# Side-chain changes in a minibinder against a Jiella DUF1311 domain-containing protein

Target sequence: MRKFVSILVPLLVLAQPAGAAGPAVAADVDALKACITTAGDNPEDCIETVVDPCIDGLSAESEEGVNGCYDREAEAWDAILNETYKMALKDAASFDEEISANGGEAEAAGSLKKAQRAWIAFRDAECDRLYNRNIDGTIRFTAYASCQNRLTAERAIALGKSDEPM

Starting binder, 73 residues: VELTPEQERYEAKILIRKILRQVLIEDDDDDDDDIDFSTFSFSDEEAEELIERYARRHGVSAAELYAAYRLAR

Folding the sequences together gives this model.
């Protein structure tokens, strides 16, 4: 008299975000923006606020899981950075137009584009340096992922602070 | 050290992102008035265009780059 225990599988409530490309990214973007808004003078405290609960939610803290958590947050910071960059570029172009209308010359938009290209190159080179510094171990992937996240977050925060004319 | 399939996929992701970003920032088009510097997400059309540019510029196989892109997905 051995019977299988009938396990009731609860019906999963599917919370499916509708219609937006990257719905997990959008939720992470909203969380990071909310953190920045409430951080006051310390927006850098928001770095790893997606990573930390993501790691805590792993069934086992594997390197692959940890790397995925860094990638997840970095994608959200990249979205924030690009959004901030587009607004900054629009404002810089408007500034250049005002200067030109008054008979002057300015390159606020052009110099911002050059700065962003140089920064992307710097981020990738610095993270490559850390990757290669650890080339003999699989930790190189986590060193790279963490670097990508931190530098992208710092740039997003810094650009958001420094875009205003003085 | 031999990599797991998950680690190989992550290595491919790192590689393909680096290649796409390198092309993205090397194209210094000063008359482009609509700049998008998204560096973690690329549409398939954008990735294909950047892969073809990289392969031509650096004399490497586009087919190998496409294989890495597919693996990284």
């Amino acid at each position: 008299m051995r019977k299988f225990v009938s396990i009731l599988v609860p019906l999963l409530v599917l919370a499916q975000p509708a219609g937006a490309a990257g719905p997990a990214v959008a939720a992470d973007v909203d969380a990071l923006k909310a953190c920045i808004t409430t951080a006051g003078d310390n927006p850098e405290d928001c770095i790893e606020t997606v990573v930390d609960p993501c790691i805590d939610g792993l069934s086992a803290e594997s390197e692959e899981g940890v790397n995925g958590c860094y990638d997840r947050e970095a994608e959200a910071w990249d979205a924030i950075l690009n959004e901030t960059y587009k607004m900054a570029l629009k404002d810089a172009a408007s500034f250049d137009e005002e200067i030109s209308a008054n008979g002057g010359e300015a390159e606020a938009a052009g110099s911002l584009k050059k700065a962003q290209r140089a920064w992307i190159a710097f981020r990738d080179a610095e993270c490559d340096r850390l990757y290669n510094r650890n080339i003999d171990g699989t930790i190189r992937f986590t060193a790279y992922a963490s670097c990508q996240n931190r530098l992208t977050a710092e740039r997003a925060i810094a650009l958001g602070k420094s875009d205003e004319p003085m | 050290v031999e990599l797991t399939p998950e680690q190989e996929r992550y290595e491919a992701k790192i590689l393909i992102r680096k290649i796409l970003r390198q092309v993205l920032i090397e194209d210094d088009d000063d008359d482009d008035d609509d700049i998008d510097f998204s560096t973690f997400s690329f549409s398939d059309e954008e990735a294909e265009e950047l892969i073809e540019r990289y392969a031509r510029r650096h004399g490497v196989s586009a087919a190998e780059l496409y294989a890495a892109y597919r693996l990284a997905r």

The site is helical. Binder helix 1 runs across acidic target residues (E64, D71, D124, D128) and an aromatic patch (Y131, F141, Y144), and the following loop reaches target D78, Y85 and R123. All structures and effects on binding are computed estimates, with no experimental test. Each design derives from the incumbent, the best design so far, and is compared with it.

## Y10R/F40I/R73Q

In helix 1, Y10 contacts target N67, D71 and F141. Loop residue F40 lies against target A74, E75, D78 and Q148, while R73 has no stable partner. The design ranks higher and becomes the incumbent. R10 forms salt bridges with target E64 and D71, and I40 keeps A74 and D78 in a shifted pose. Charge complementarity may help, although no change is isolated.

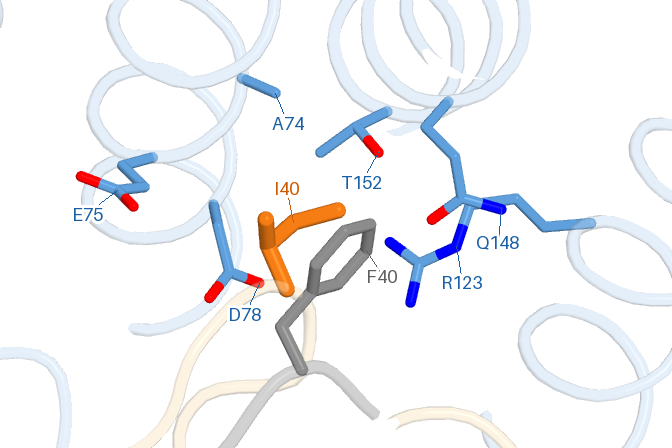
F40I (old side chain gray, new orange) near target A74, D78 and Q148 (blue). Dashes in these pictures mark polar contacts in a single prediction; the text follows the consensus of the predictions, so the two can differ.

## I35D/F37M/S41G

In the loop, I35 rests on target Y85, Q116 and R117, F37 grazes A18 and N82, and S41 hydrogen-bonds to E75. Predicted binding is greatly reduced. The pose moves, M37 replaces residue 35 against target Q116 and R117, and G41 loses contact, suggesting an unfavorable loop rearrangement.

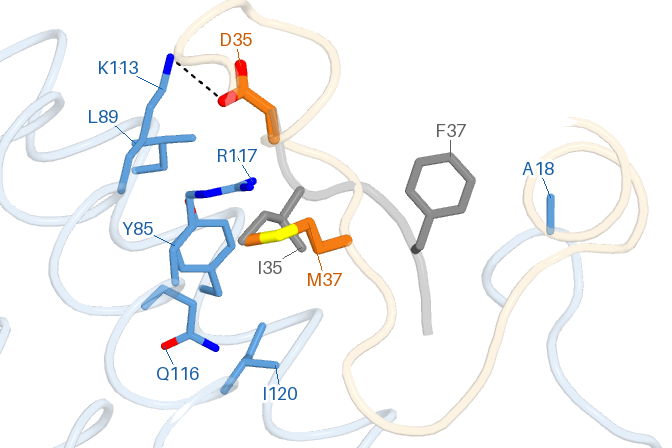
I35D/F37M near target Y85, Q116 and R117.

## E11M/E45L/E46N

Binder E11 hydrogen-bonds to target Y131, pairs with R140 and touches F141; E45 and E46, in helix 2, lie by the target's N-terminal segment. The result is a large predicted loss. M11 retains only F141, so lost polar bonds may contribute.

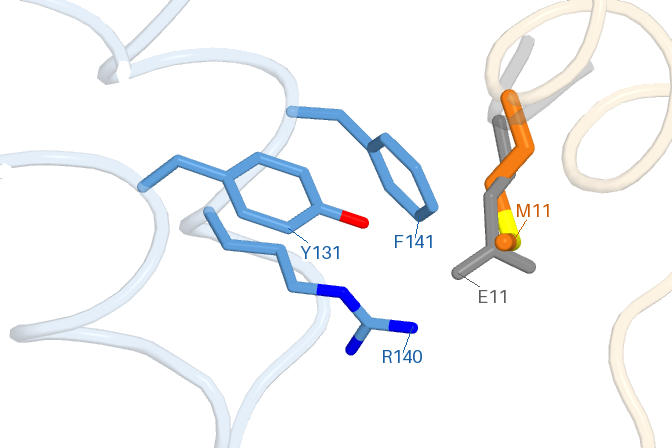
E11M with target Y131, R140 and F141.

## E6Q/R21F/E45Y

Binder E6 touches target E64, R21 in helix 1 pairs with D124 near the like-charged R123, and E45 skims the N-terminal segment. This design ranks far lower. Q6 keeps its contact, Y45 has none, and F21 meets target I120 in an altered pose. Hydrophobic contact may be a poor substitute for the salt bridge.

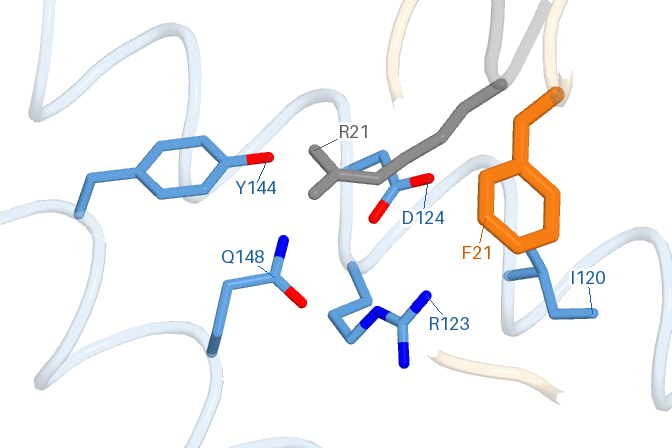
R21F near target I120, R123 and D124.

## I14A/R17Y/L24Q

Along helix 1, I14 sits against target Y131 and Y144, while R17 and L24 only brush E75 and R117, respectively. The combination is predicted to be strongly deleterious. No new side chain holds a contact, and binder E11 loses its polar bonds. Alanine is probably too small to cover the aromatic patch.

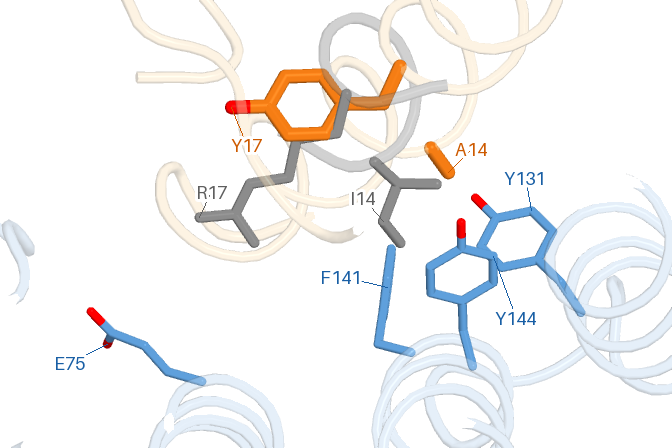
I14A/R17Y near target E75, Y131 and Y144.

## R56K

Binder R56, in helix 2, makes no lasting target contact. Predicted binding is essentially unchanged, and the incumbent stays. Lysine preserves the charge and likewise sits outside the interface.

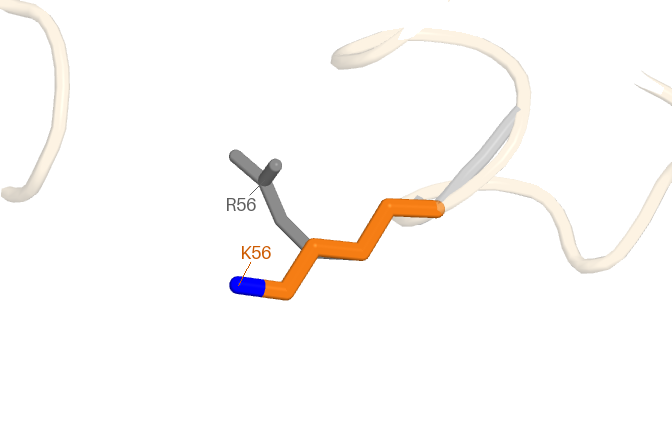
R56K, with no target residue nearby.

## K18Y

In helix 1, K18 forms a salt bridge with target D128. The change brings a predicted loss. Y18 leans on target D124 instead, and binder E11 loses its polar bonds. This acidic surface appears to prefer a positive charge.

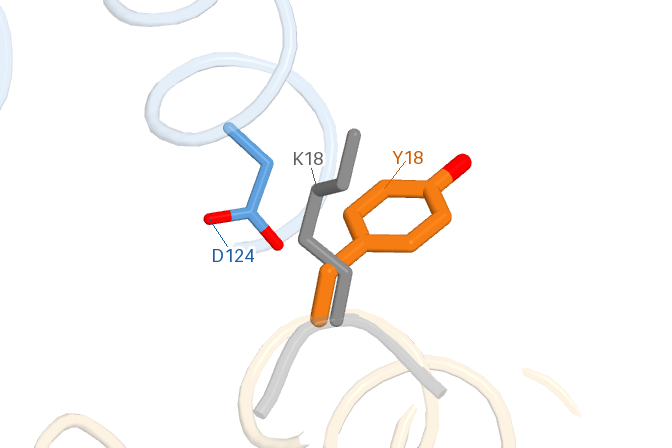
K18Y beside target D124, with the old binder superposed on the new pose.

## A68L

Binder A68, in helix 3, has no stable target partner. A predicted gain makes this design the incumbent. L68 also lies outside the interface, but binder R17 now pairs with target D71, R21 bonds to Q148, and D34 meets Y85. Binder E11 loses target R140, and I35 loses Y85. Any effect is presumably indirect; the contacts do not reveal how it arises.

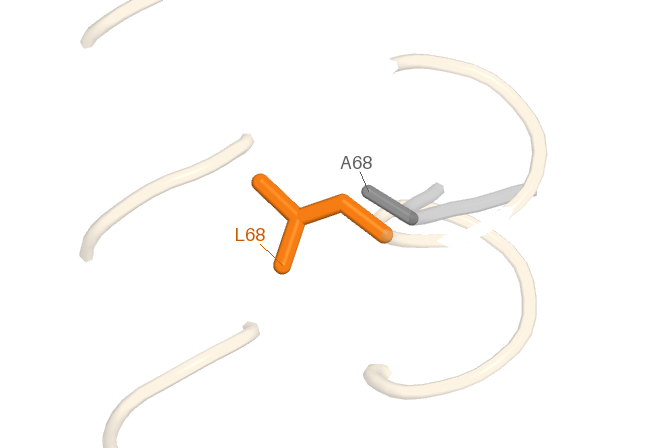
A68L, with no target residue in range.

## E11W/D34E/I40A

Binder E11 contacts target Y131 and F141, D34 meets Y85, L89 and K113, and I40 rests on A74 and D78. The design ranks far lower. Its placement is too uncertain to assign contacts; crowding at binder position 11 and lost packing at 40 are only possibilities.

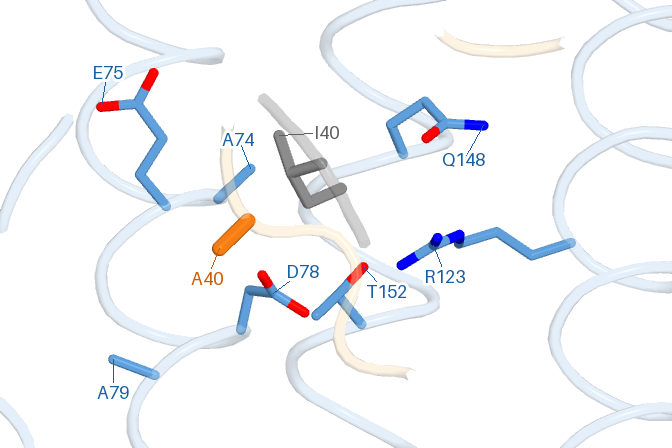
I40A overlaid on the earlier pose, near target A74 and D78.

## R10N/I40L/E45W

Binder R10 bridges target E64 and D71, I40 touches A74 and D78, and E45 has no partner. Predicted binding is sharply reduced. L40 additionally reaches target R123 and T152, but N10 keeps only F141 and W45 makes no contact. The missing salt bridges plausibly outweigh the added packing.

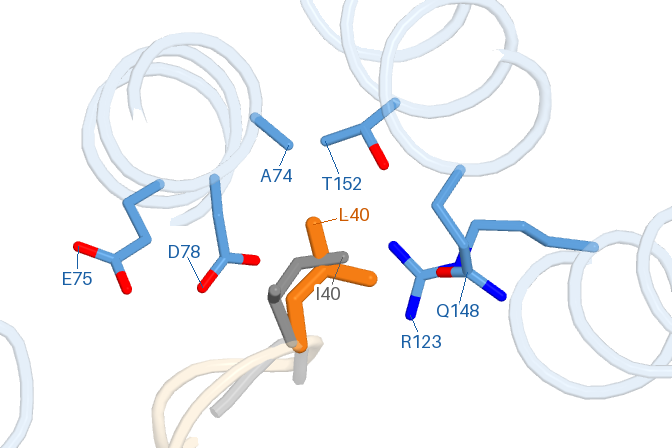
I40L among target A74, D78, R123 and T152.

## D36N

Binder loop residue D36 pairs with target K86. The change is predicted to be neutral and is not retained. N36 only grazes K86, suggesting that this salt bridge contributes little.

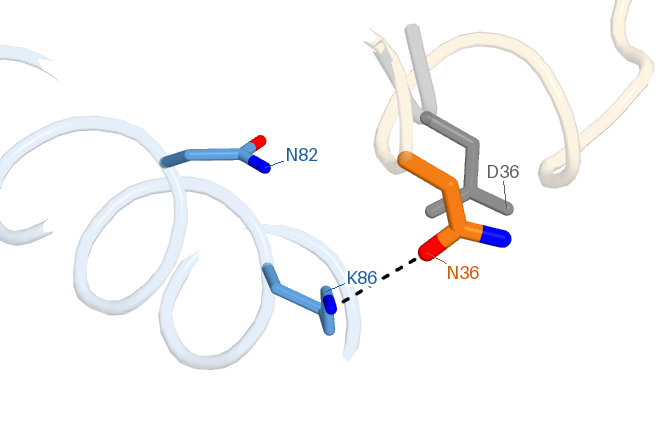
D36N beside target N82 and K86.

## K18N/D44G/E45Y

Binder K18 pairs with target D128, whereas D44 and E45 lack stable contacts. A large predicted loss follows. N18 hydrogen-bonds to target D128 and Y144 but supplies no charge. That may matter, as with K18Y, and glycine could also destabilize helix 2.

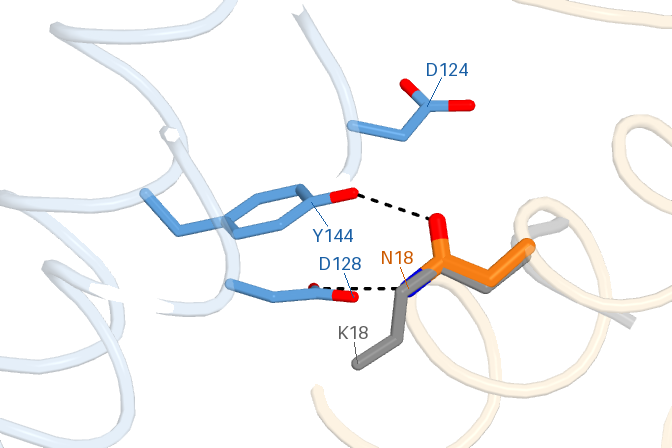
K18N near target D128 and Y144, with the old binder superposed on the new pose.

## D27E/D34N/T39V

Binder D27 brushes target R117, D34 bonds to Y85, and T39 hydrogen-bonds to D78 and R123 through both backbone and side chain. The design ranks lower. E27 remains peripheral and N34 disengages. V39 keeps the backbone bonds and touches target I120, but its lack of a hydroxyl may account for part of the loss.

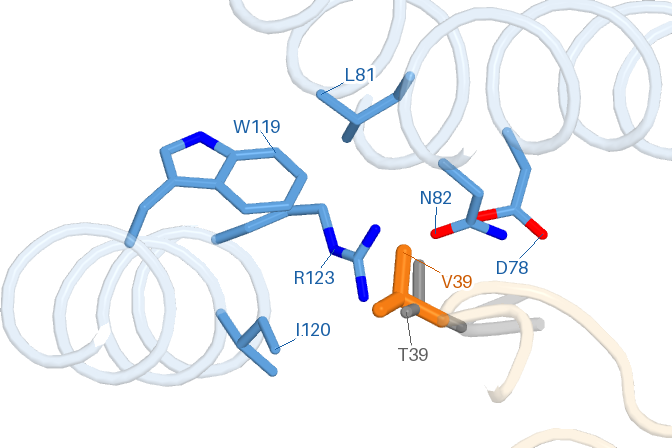
T39V near target D78, I120 and R123.

## S41G

Binder S41 hydrogen-bonds to target E75. Predicted binding stays about the same, so serine is kept. G41 scarcely reaches E75, while binder R17 switches to that residue and binder K13 pairs with target D71, possibly compensating.

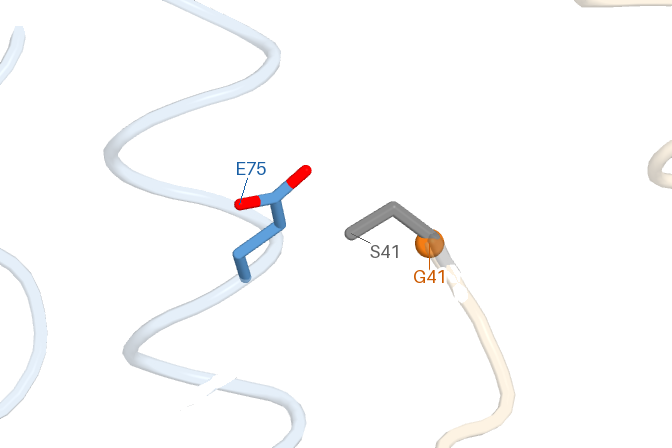
S41G beside target E75.

## I35D

In this incumbent, I35 lies against target Q116. The change is predicted to be neutral and is not carried forward. D35 takes over the contacts of binder D34 with target Y85. Since S41G is also tolerated, the I35D/F37M/S41G loss may stem from F37M or the combination, although the incumbent differs.

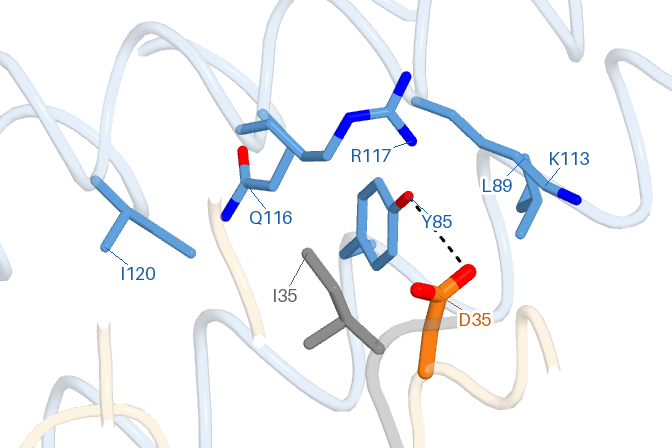
I35D near target Y85 and Q116.

## I14L/F37L/E45K

Binder I14 covers target Y131 and Y144, F37 skims N82, and E45 is unengaged. Together the changes are predicted to be strongly deleterious. L14 keeps both tyrosines and L37 gains target Y85 and Q116, so local contacts do not explain the result. Elsewhere, binder R17 and R21 lose their bonds to target D71 and Q148, which may contribute.

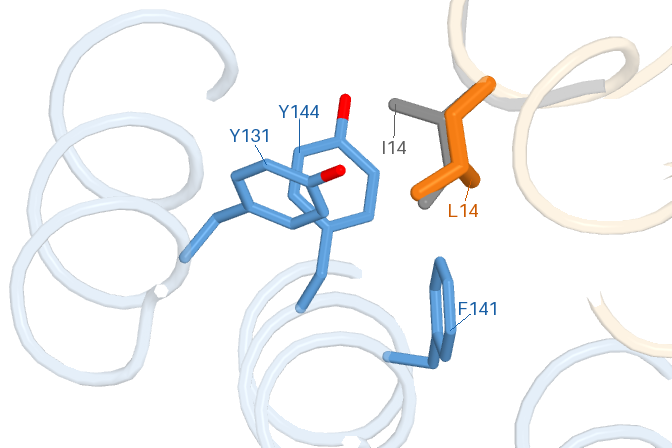
I14L against target Y131, F141 and Y144.

## T39Q

Binder T39 ties the loop to target D78 and R123 through hydrogen bonds. This single change ranks far lower. Q39 makes only glancing contact, the backbone bonds disappear, and the pose moves. Given the milder loss in the design containing valine, the position seems to need a compact, beta-branched residue, preferably with a hydroxyl.

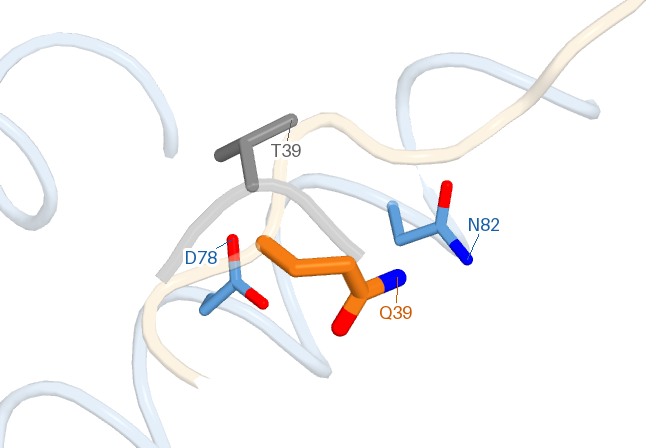
T39Q near target D78 and N82, with the old binder superposed on the new pose.

## D28Q

Binder loop residue D28 lightly contacts target R117. Predicted binding is effectively unchanged, and the incumbent stands. Q28 is equally peripheral, so the charge appears dispensable.

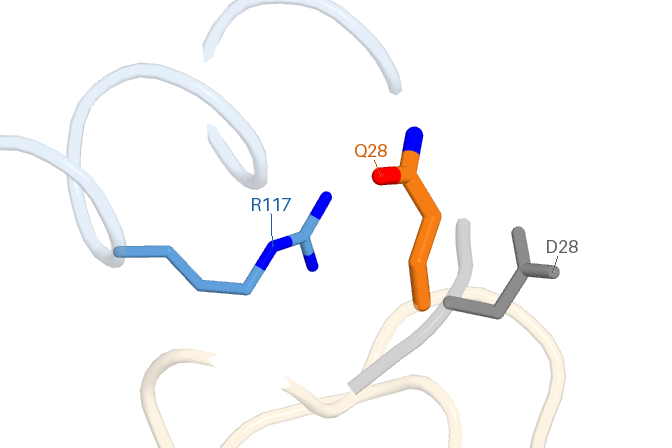
D28Q beside target R117.

## The final design and what the predictions favor

The best design carries Y10R/F40I/A68L/R73Q, ranks higher than the start and has a confidently predicted interface.

Final sequence: VELTPEQERREAKILIRKILRQVLIEDDDDDDDDIDFSTISFSDEEAEELIERYARRHGVSAAELYALYRLAQ

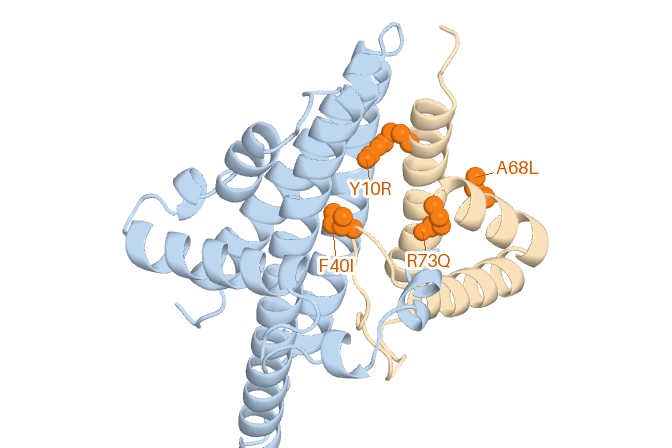
The final complex, with the target pale blue, the binder pale orange and changed side chains as orange spheres.

The predictions favor a binder helix that presents positive charges to the target's acidic residues: R10 to E64 and D71, R17 to D71, K18 to D128 and R21 to D124. Of these, only K18 is tested alone. The target's aromatic patch appears suited to a branched hydrophobic residue, binder I14, beside a hydrogen-bond acceptor, E11.

In the binder loop, the predictions favor threonine at 39, bonded to target D78 and R123, with hydrophobic I40 alongside. Positions 28, 35, 36 and 41 tolerate the single changes tried, and leucine is favored at 68 despite making no contact. The models argue against replacing the helix's salt bridges with neutral or aromatic side chains, or lengthening residue 39. On the weaker evidence of combined changes, they also discourage altering binder E11, I14 or F37.